# Mutational analysis of a minibinder against a phasin family protein

The target is a phasin family protein from Nitrososphaerota.

Target sequence: MSKTISETKDNFAIYQQSIDKYFTNVEQTVSRYFQAFTDLQEEYIHAWRNIIRANLSVQKEFVTKSGFDTTMPESSQEIIRNMTDEFLKTRSVRDQIAISTIEVAKKNIKTFSDNASSFADLNRDIMQSWISLCTPAK

Starting binder sequence: SRRRRRRRRDELLIEYYKFMLYFIDAFSDYMWSKLQSSVFDGDDDGDDDVDDIVSDVVELLFYLNLMFLIVIRRAE

Structure prediction before any mutation:
């Protein structure tokens, strides 16, 4: 009966299938985890902006009811805009350094992976030599 | 003089904005780092971290509003 062949797998087929399932799960879990972190950071930023906006509204209400004149000439408004722009430029530099650091780490991991592949090729050659010398049995 | 008081007022309001911008940015980075640490350190420790976050936000708003009131008093 040839049906027993379809129900039997060698141990290396099971090994590879199980290891592939493990790495597939790790990849999927990592992807979900980083998406959840991105969503969390977006909610944090949104909440923070709302809190600050609400507080500014309270400050505006206080000033309006107190009769205090907070009008600004265009030259003073320009100073605030320039101050904000310079602050954002400084943040952008920090962001770029962080991104570059991640890119370097990615390249290091790729190099490690390439070296591991070369090691596997060497191991294959050694095993082939042993098989030839020892008249291997499967 | 009116011109002198307006110039002083504008300078104080600009300094308040500078304080607000730098303080919010530093606090935002601090709170984000604290939130990340809470997520990494445990799955079921939420109550203490939430209370700390609320307390820190209240403290921030207190200092922002205190500085604002000082600026308003000095500008008047």
């Amino acid at each position: 009966m040839s049906k027993t062949i379809s129900e039997t797998k060698d141990n290396f087929a099971i090994y590879q299938q199980s290891i592939d399932k493990y790495f597939t799960n790790v990849e999927q879990t990592v992807s979900r985890y980083f998406q959840a972190f991105t969503d969390l950071q977006e909610e944090y930023i949104h909440a923070w902006r709302n809190i600050i906006r609400a507080n500014l509204s309270v400050q505006k209400e206080f000033v309006t009811k107190s009769g205090f004149d907070t009008t600004m000439p265009e030259s003073s408004q320009e100073i605030i805009r320039n101050m904000t722009d310079e602050f954002l430029k400084t943040r952008s530099v920090r962001d770029q350094i962080a991104i570059s650091t991640i890119e370097v780490a990615k390249k290091n991991i790729k190099t490690f992976s390439d070296n591991a592949s070369s090691f596997a090729d060497l191991n294959r050659d050694i095993m082939q030599s042993w098989i030839s010398l020892c008249t291997p049995a499967k | 003089s009116r011109r002198r008081r307006r110039r002083r007022r504008d300078e104080l309001l600009i300094e308040y904005y500078k304080f607000m911008l730098y303080f919010i940015d530093a606090f935002s980075d601090y709170m984000w780092s604290k939130l990340q640490s809470s997520v990494f350190d445990g799955d079921d420790d939420g109550d203490d971290d939430v209370d700390d976050i609320v307390s820190d936000v209240v403290e921030l708003l207190f200092y922002l509003n205190l500085m604002f009131l000082i600026v308003i008093r000095r500008a008047e």

All structures and effects on binding reported here are computed, not measured.

## 1. L21W and I24V

In the binder's first helix, Leu21 rests against target Phe87, and Ile24 against target Trp48 and Ile52. Predictions indicate that L21W with I24V probably impairs binding, so the parent sequence is kept. The mutant cannot be placed reliably on the target. Tryptophan may be too bulky beside Phe87, although neither mutation is tested alone.

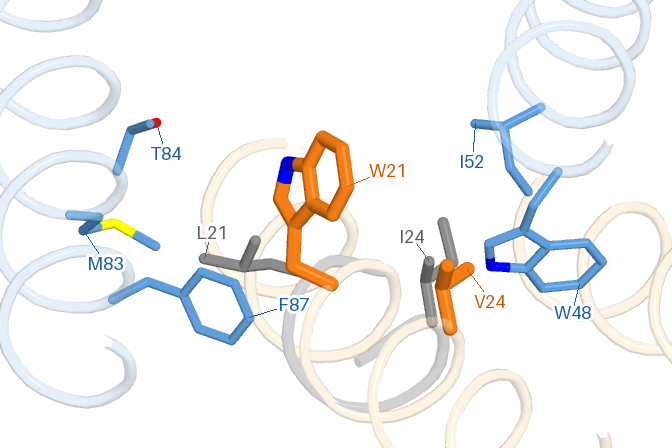
L21W and I24V near target Trp48, Ile52 and Phe87, with old side chains gray, new ones orange and target residues blue. Only one of the repeated predictions is pictured each time, with dashes for its possible hydrogen bonds; some don't hold up in repeat predictions, and the text doesn't count them.

## 2. D10E and A75L

Binder Asp10 only grazes target Thr71, Met72, Pro73 and Ser76, while Ala75, in the second helix, touches target Phe68. The modelled effect of D10E with A75L on the target: a probable wash, and neither is retained. The longer Glu10 reaches target Pro73 and hydrogen-bonds to Ser76, but Leu75 has no stable contact, so gain and loss may cancel.

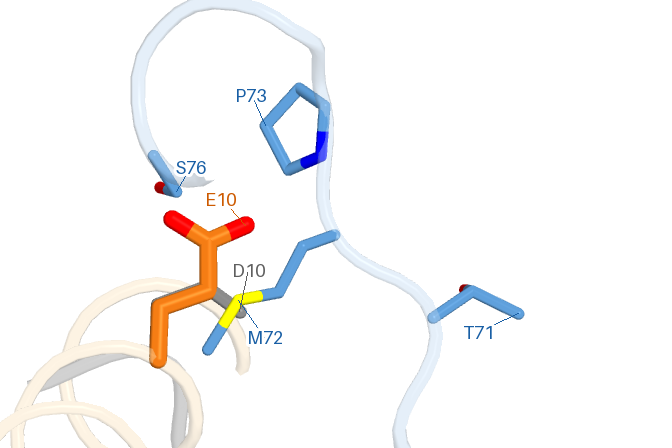
D10E beside target Thr71, Met72, Pro73 and Ser76.

## 3. L21M and D29N

Binder Leu21 contacts target Phe87, and Asp29 forms a salt bridge with target Arg91. L21M with D29N appears detrimental to predicted binding and is discarded. Met21 still meets Phe87, whereas Asn29 holds Arg91 through a hydrogen bond alone. Loss of the charge pair is a plausible cause, though the more flexible methionine may contribute.

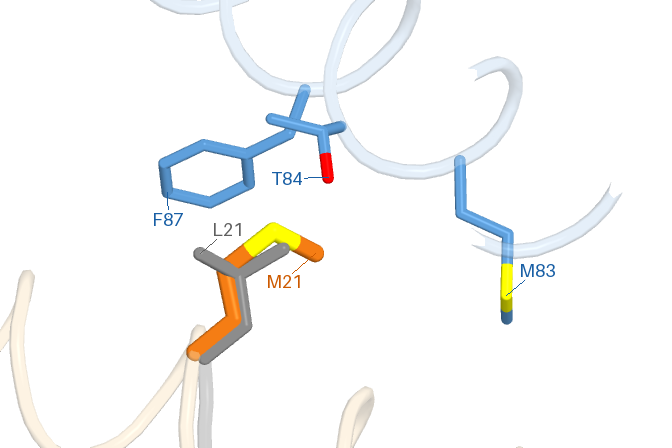
L21M beside target Met83, Thr84 and Phe87.

## 4. W32R and L35Y

Binder Trp32 covers target Leu40, Gln41 and Tyr44, and binder Leu35 also touches Leu40. In the W32R/L35Y mutant, predicted recognition of the target about equals that of the parent sequence, which stands. Arg32 keeps only the Gln41 contact and brings a like charge near target Arg91. Tyr35 now lies against Tyr44, perhaps compensating for the missing indole.

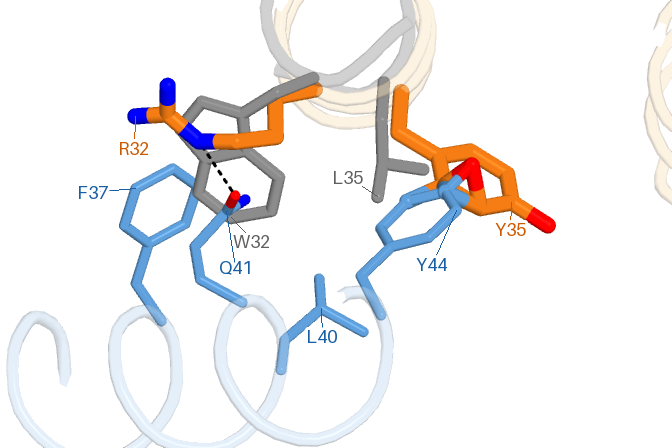
W32R and L35Y with target Phe37, Leu40, Gln41 and Tyr44.

## 5. F27Q and E76Q

Binder Phe27 leans on target Trp48, and the C-terminal Glu76 on target Phe68. By computation, F27Q with E76Q probably improves binding, and this mutant becomes the parent sequence.

Gln27 makes no lasting contact, but binder Met31 shifts from target Tyr44 to Trp48, and the backbone of binder Trp32 gains a hydrogen bond to Tyr44. Gln76 stays against Phe68. The benefit could reflect this repacking or the removal of a charge beside an aromatic ring.

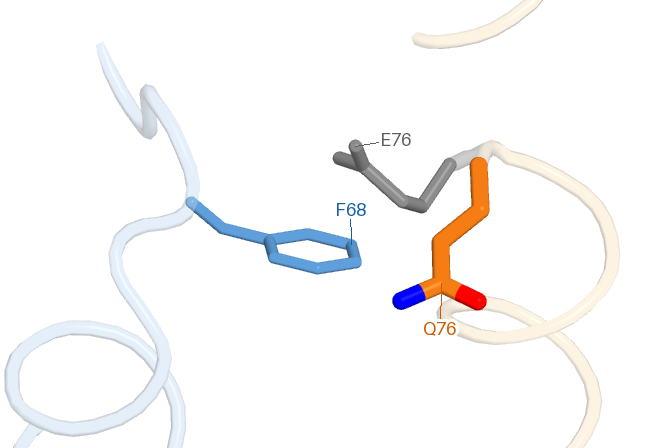
E76Q next to target Phe68.

## 6. R9K and L60M

Binder Arg9 forms a salt bridge with target Asp69 and hydrogen-bonds to the target backbone at Asp69 and Thr71; binder Leu60 touches target Trp48. For R9K with L60M, the predicted result on the target is a probable wash, leaving the parent sequence unchanged. Both conservative replacements preserve these interactions, which may explain the tolerance.

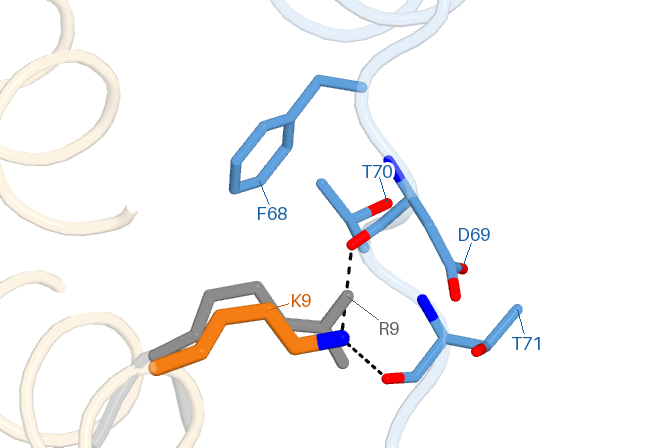
R9K with target Phe68, Asp69, Thr70 and Thr71.

## 7. Y16N and F68D

Binder Tyr16 hydrogen-bonds to target Gln59, and the binder's own Phe68 lies over target Gln59 and Val63. Y16N with F68D appears highly detrimental to computed binding and is dropped. No dependable model of the complex emerges. Asparagine may be too short to reach Gln59, and aspartate would put a charge against nonpolar Val63.

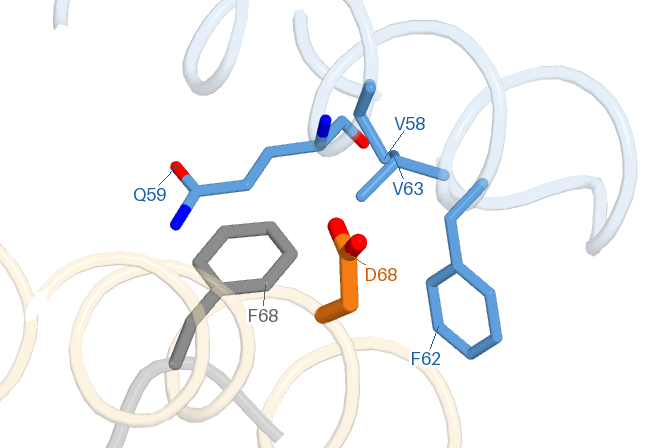
F68D, superimposed on the parent pose, with target Val58, Gln59, Phe62 and Val63.

## 8. Y16F, S28D, V57L and L64R

Binder Tyr16 hydrogen-bonds to target Gln59, and Ser28 to target Tyr44 and Trp48. On the binder's second helix, Val57 contacts target Trp48 and Ile51, while Leu64 skims target Ile52, Asn55 and Gln59. In the Y16F/S28D/V57L/L64R mutant, predicted recognition is far poorer than in the parent sequence, which is kept.

The binding geometry is uncertain, and no single mutation can be blamed. Asp28 and Arg64 may bury charges in largely nonpolar surroundings, and Phe16 lacks the hydroxyl for bonding to Gln59.

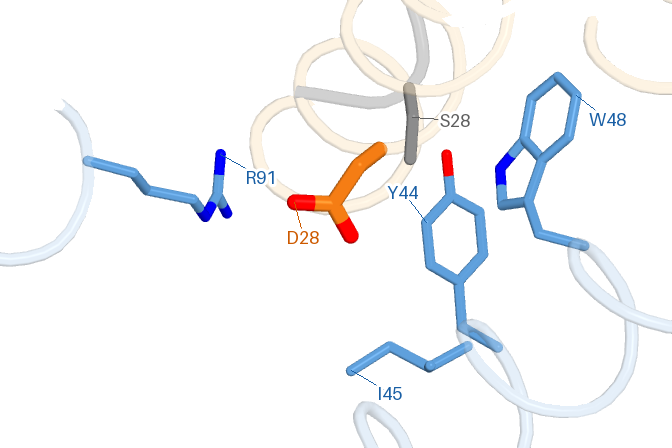
S28D, superimposed on the parent pose, with target Tyr44, Ile45, Trp48 and Arg91.

## 9. L13F and I72R

Binder Leu13 touches target Met72, and Ile72 sits against target Val63 and Phe68. In the model, L13F with I72R probably impairs binding, so neither is adopted. Phe13 contacts target Phe68 instead, Arg72 trades its nonpolar contacts for a hydrogen bond to target Ser66, and binder Arg9 loses its bond to the backbone of target Asp69. The new polar contact may not repay these losses.

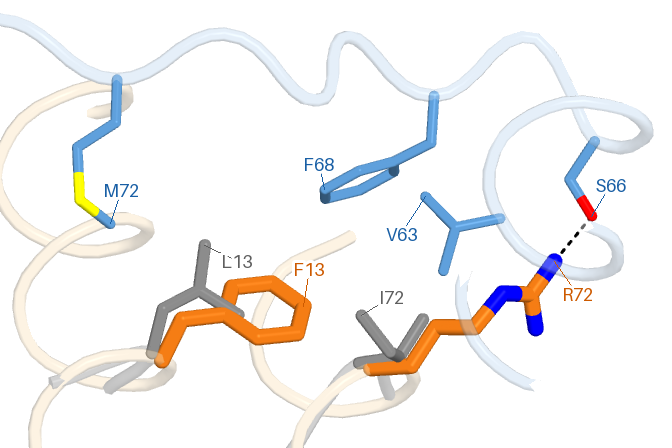
L13F and I72R among target Val63, Ser66, Phe68 and Met72.

## 10. I24T and S28G

Binder Ile24 contacts target Ile52. Binder Ser28 touches and hydrogen-bonds to target Trp48, and its backbone bonds to target Tyr44. The computed effect of I24T with S28G on the target: a probable improvement, and both are carried forward.

Thr24 touches Trp48 as well as Ile52 and bonds to Trp48 through its backbone, while Gly28 keeps only the Tyr44 bond. Smaller residues may let the helix settle closer to the indole, although binder Trp32 loses its bond to Tyr44 and binder Val57 leaves Trp48.

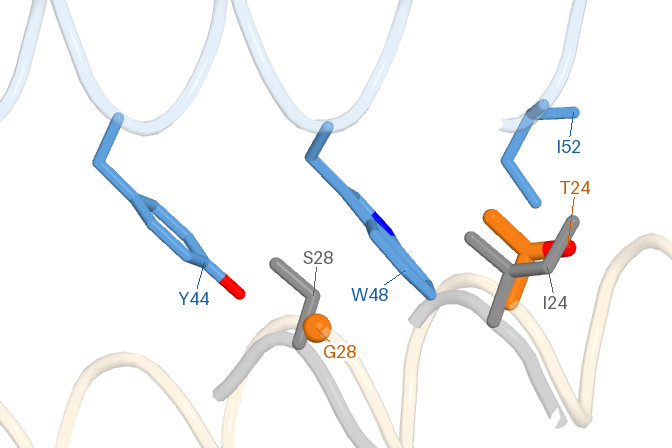
I24T and S28G with target Tyr44, Trp48 and Ile52.

## 11. R9K, D10Y, M31L and Q36V

Binder Arg9 engages the target loop at Phe68, Asp69 and Thr71, while Asp10 merely brushes the region around target Pro73. Binder Met31 contacts target Tyr44 and Trp48, and Gln36 meets target Phe37. The combination of R9K, D10Y, M31L and Q36V appears beneficial to predicted binding and enters the parent sequence.

Tyr10 now rests on Pro73, Leu31 and Val36 keep their predecessors' partners, and binder Gln27 reaches Trp48. Lys9 lacks the Asp69 salt bridge and the Thr71 hydrogen bond. Better nonpolar packing, such as tyrosine against proline, may outweigh those losses, but the individual contributions are unresolved.

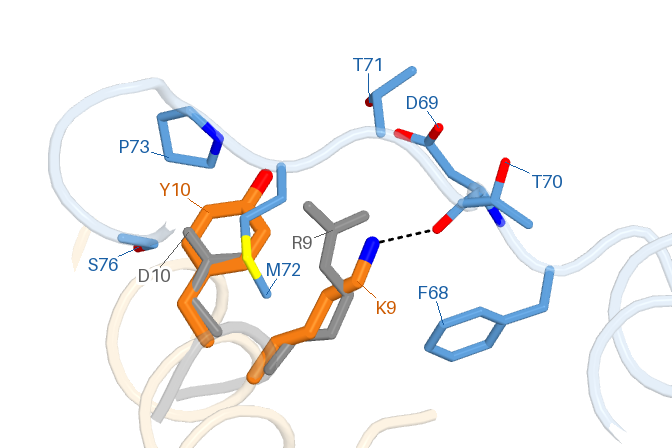
R9K and D10Y along target Phe68 to Pro73, with Ser76.

## 12. M20F and F68L

Binder Met20 touches target Leu56, and binder Phe68 touches target Gln59 and Val63. In the M20F/F68L mutant, modelled recognition roughly matches that of the parent sequence, so neither mutation is kept. Phe20 adds a contact with target Ile52, while binder Val57 loses target Ile51. Leu68 retains both partners, suggesting that this site needs hydrophobic bulk more than an aromatic ring.

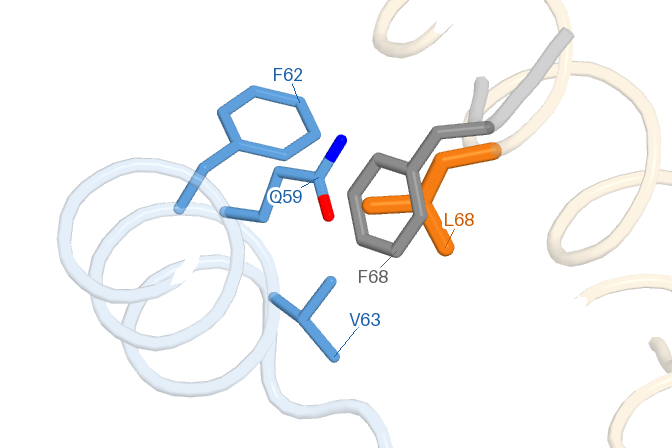
F68L beside target Gln59, Phe62 and Val63.

## 13. L61Y and L69F

Binder Leu61 lies against target Ile51 and Asn55, and Leu69 against target Phe62. L61Y with L69F probably makes no difference to predicted binding and is set aside. Both rings preserve these contacts, and Tyr61 adds a hydrogen bond to the Ile51 backbone. Reduced contact between the first helix and target Tyr44 and Trp48 may offset the gain.

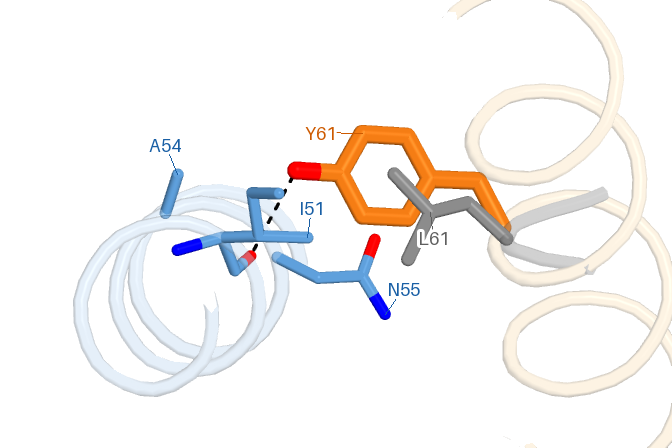
L61Y with target Ile51, Ala54 and Asn55.

## 14. L69K and Q76L

Binder Leu69 contacts target Phe62, and Gln76 contacts target Phe68. The expected effect of L69K with Q76L on the target: a probable wash, so the parent sequence remains. Lys69 has no persistent partner, Leu76 stays on Phe68, and binder Tyr10 gains target Met72. The Phe62 contact may be minor, or its loss may be compensated.

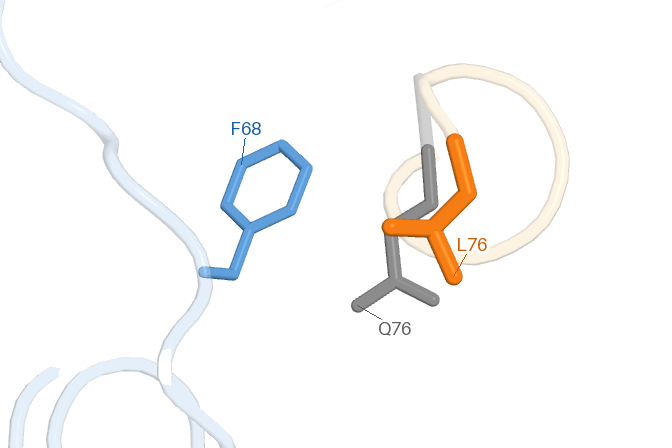
Q76L next to target Phe68.

## 15. K34R and V71T

Neither Lys34 nor Val71 of the binder touches the target consistently. K34R with V71T appears inconsequential for computed binding and is not retained. Arg34 and Thr71 also lack stable contacts, so both positions probably lie outside the interface.

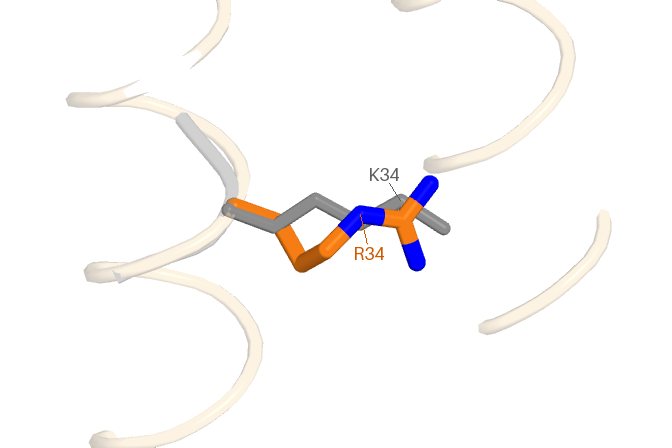
K34R, with no target residue near enough to be shown.

## 16. I14V and L21F

Binder Ile14 nestles among target Ser76, Ile79 and Ile80, and Leu21 meets target Phe87. In the I14V/L21F mutant, predicted recognition is poorer than in the parent sequence, which is kept. The shorter Val14 loses Ile79, while Phe21 keeps Phe87 and adds target Met83. A gap at position 14, a poorer fit at position 21, or both could be responsible.

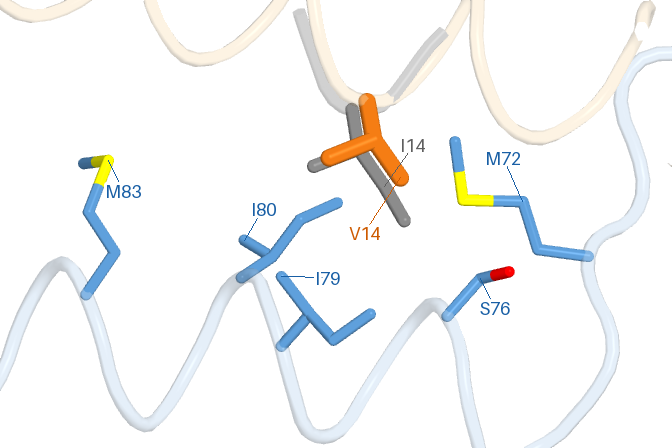
I14V among target Met72, Ser76, Ile79, Ile80 and Met83.

## Final design and interface preferences

The best design is mutant 11, which carries R9K, D10Y, I24T, F27Q, S28G, M31L, Q36V and E76Q. It is predicted to bind far better than the starting binder, with a confidently modelled interface.

Final binder sequence: SRRRRRRRKYELLIEYYKFMLYFTDAQGDYLWSKLVSSVFDGDDDGDDDVDDIVSDVVELLFYLNLMFLIVIRRAQ

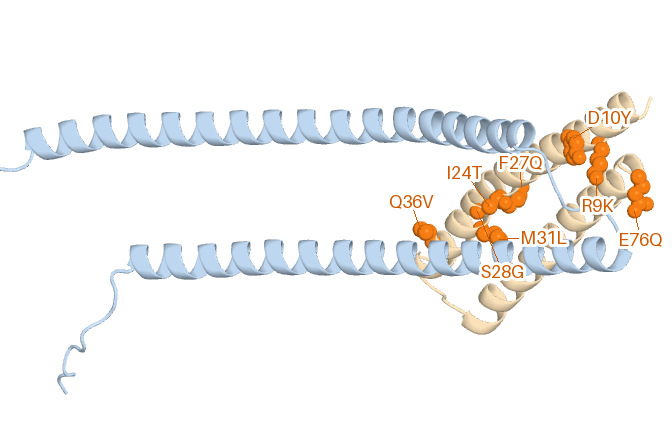
The final complex, with the target pale blue, the binder pale orange and side chains that differ from the start as orange spheres.

The predictions favor a long hydrophobic face spanning both binder helices. On the first, Tyr10, Leu13, Ile14, Tyr17 and Leu21 cover the target from its loop to Phe87, while Leu31, Trp32, Val36 and Phe40 meet the target stretch from Tyr33 to Trp48. Between these groups, the small pair Thr24 and Gly28 suits target Trp48 and Tyr44. The second helix supplies nonpolar side chains at 57, 61, 68 and 72, with some latitude in shape at 61 and 68. Glutamines at 27 and 76 are favored as a pair. Among polar contacts, binder Tyr16 and Asn65 bond to target Gln59, Tyr17 to target Thr84, and Asp25 pairs with target Arg91.

The predictions disfavor mutants that put charge at binder positions 28, 64, 68 or 72, replace Tyr16 or Leu21, shorten Ile14 or neutralize Asp29. Each caution is an inference, because every such mutation occurs alongside others.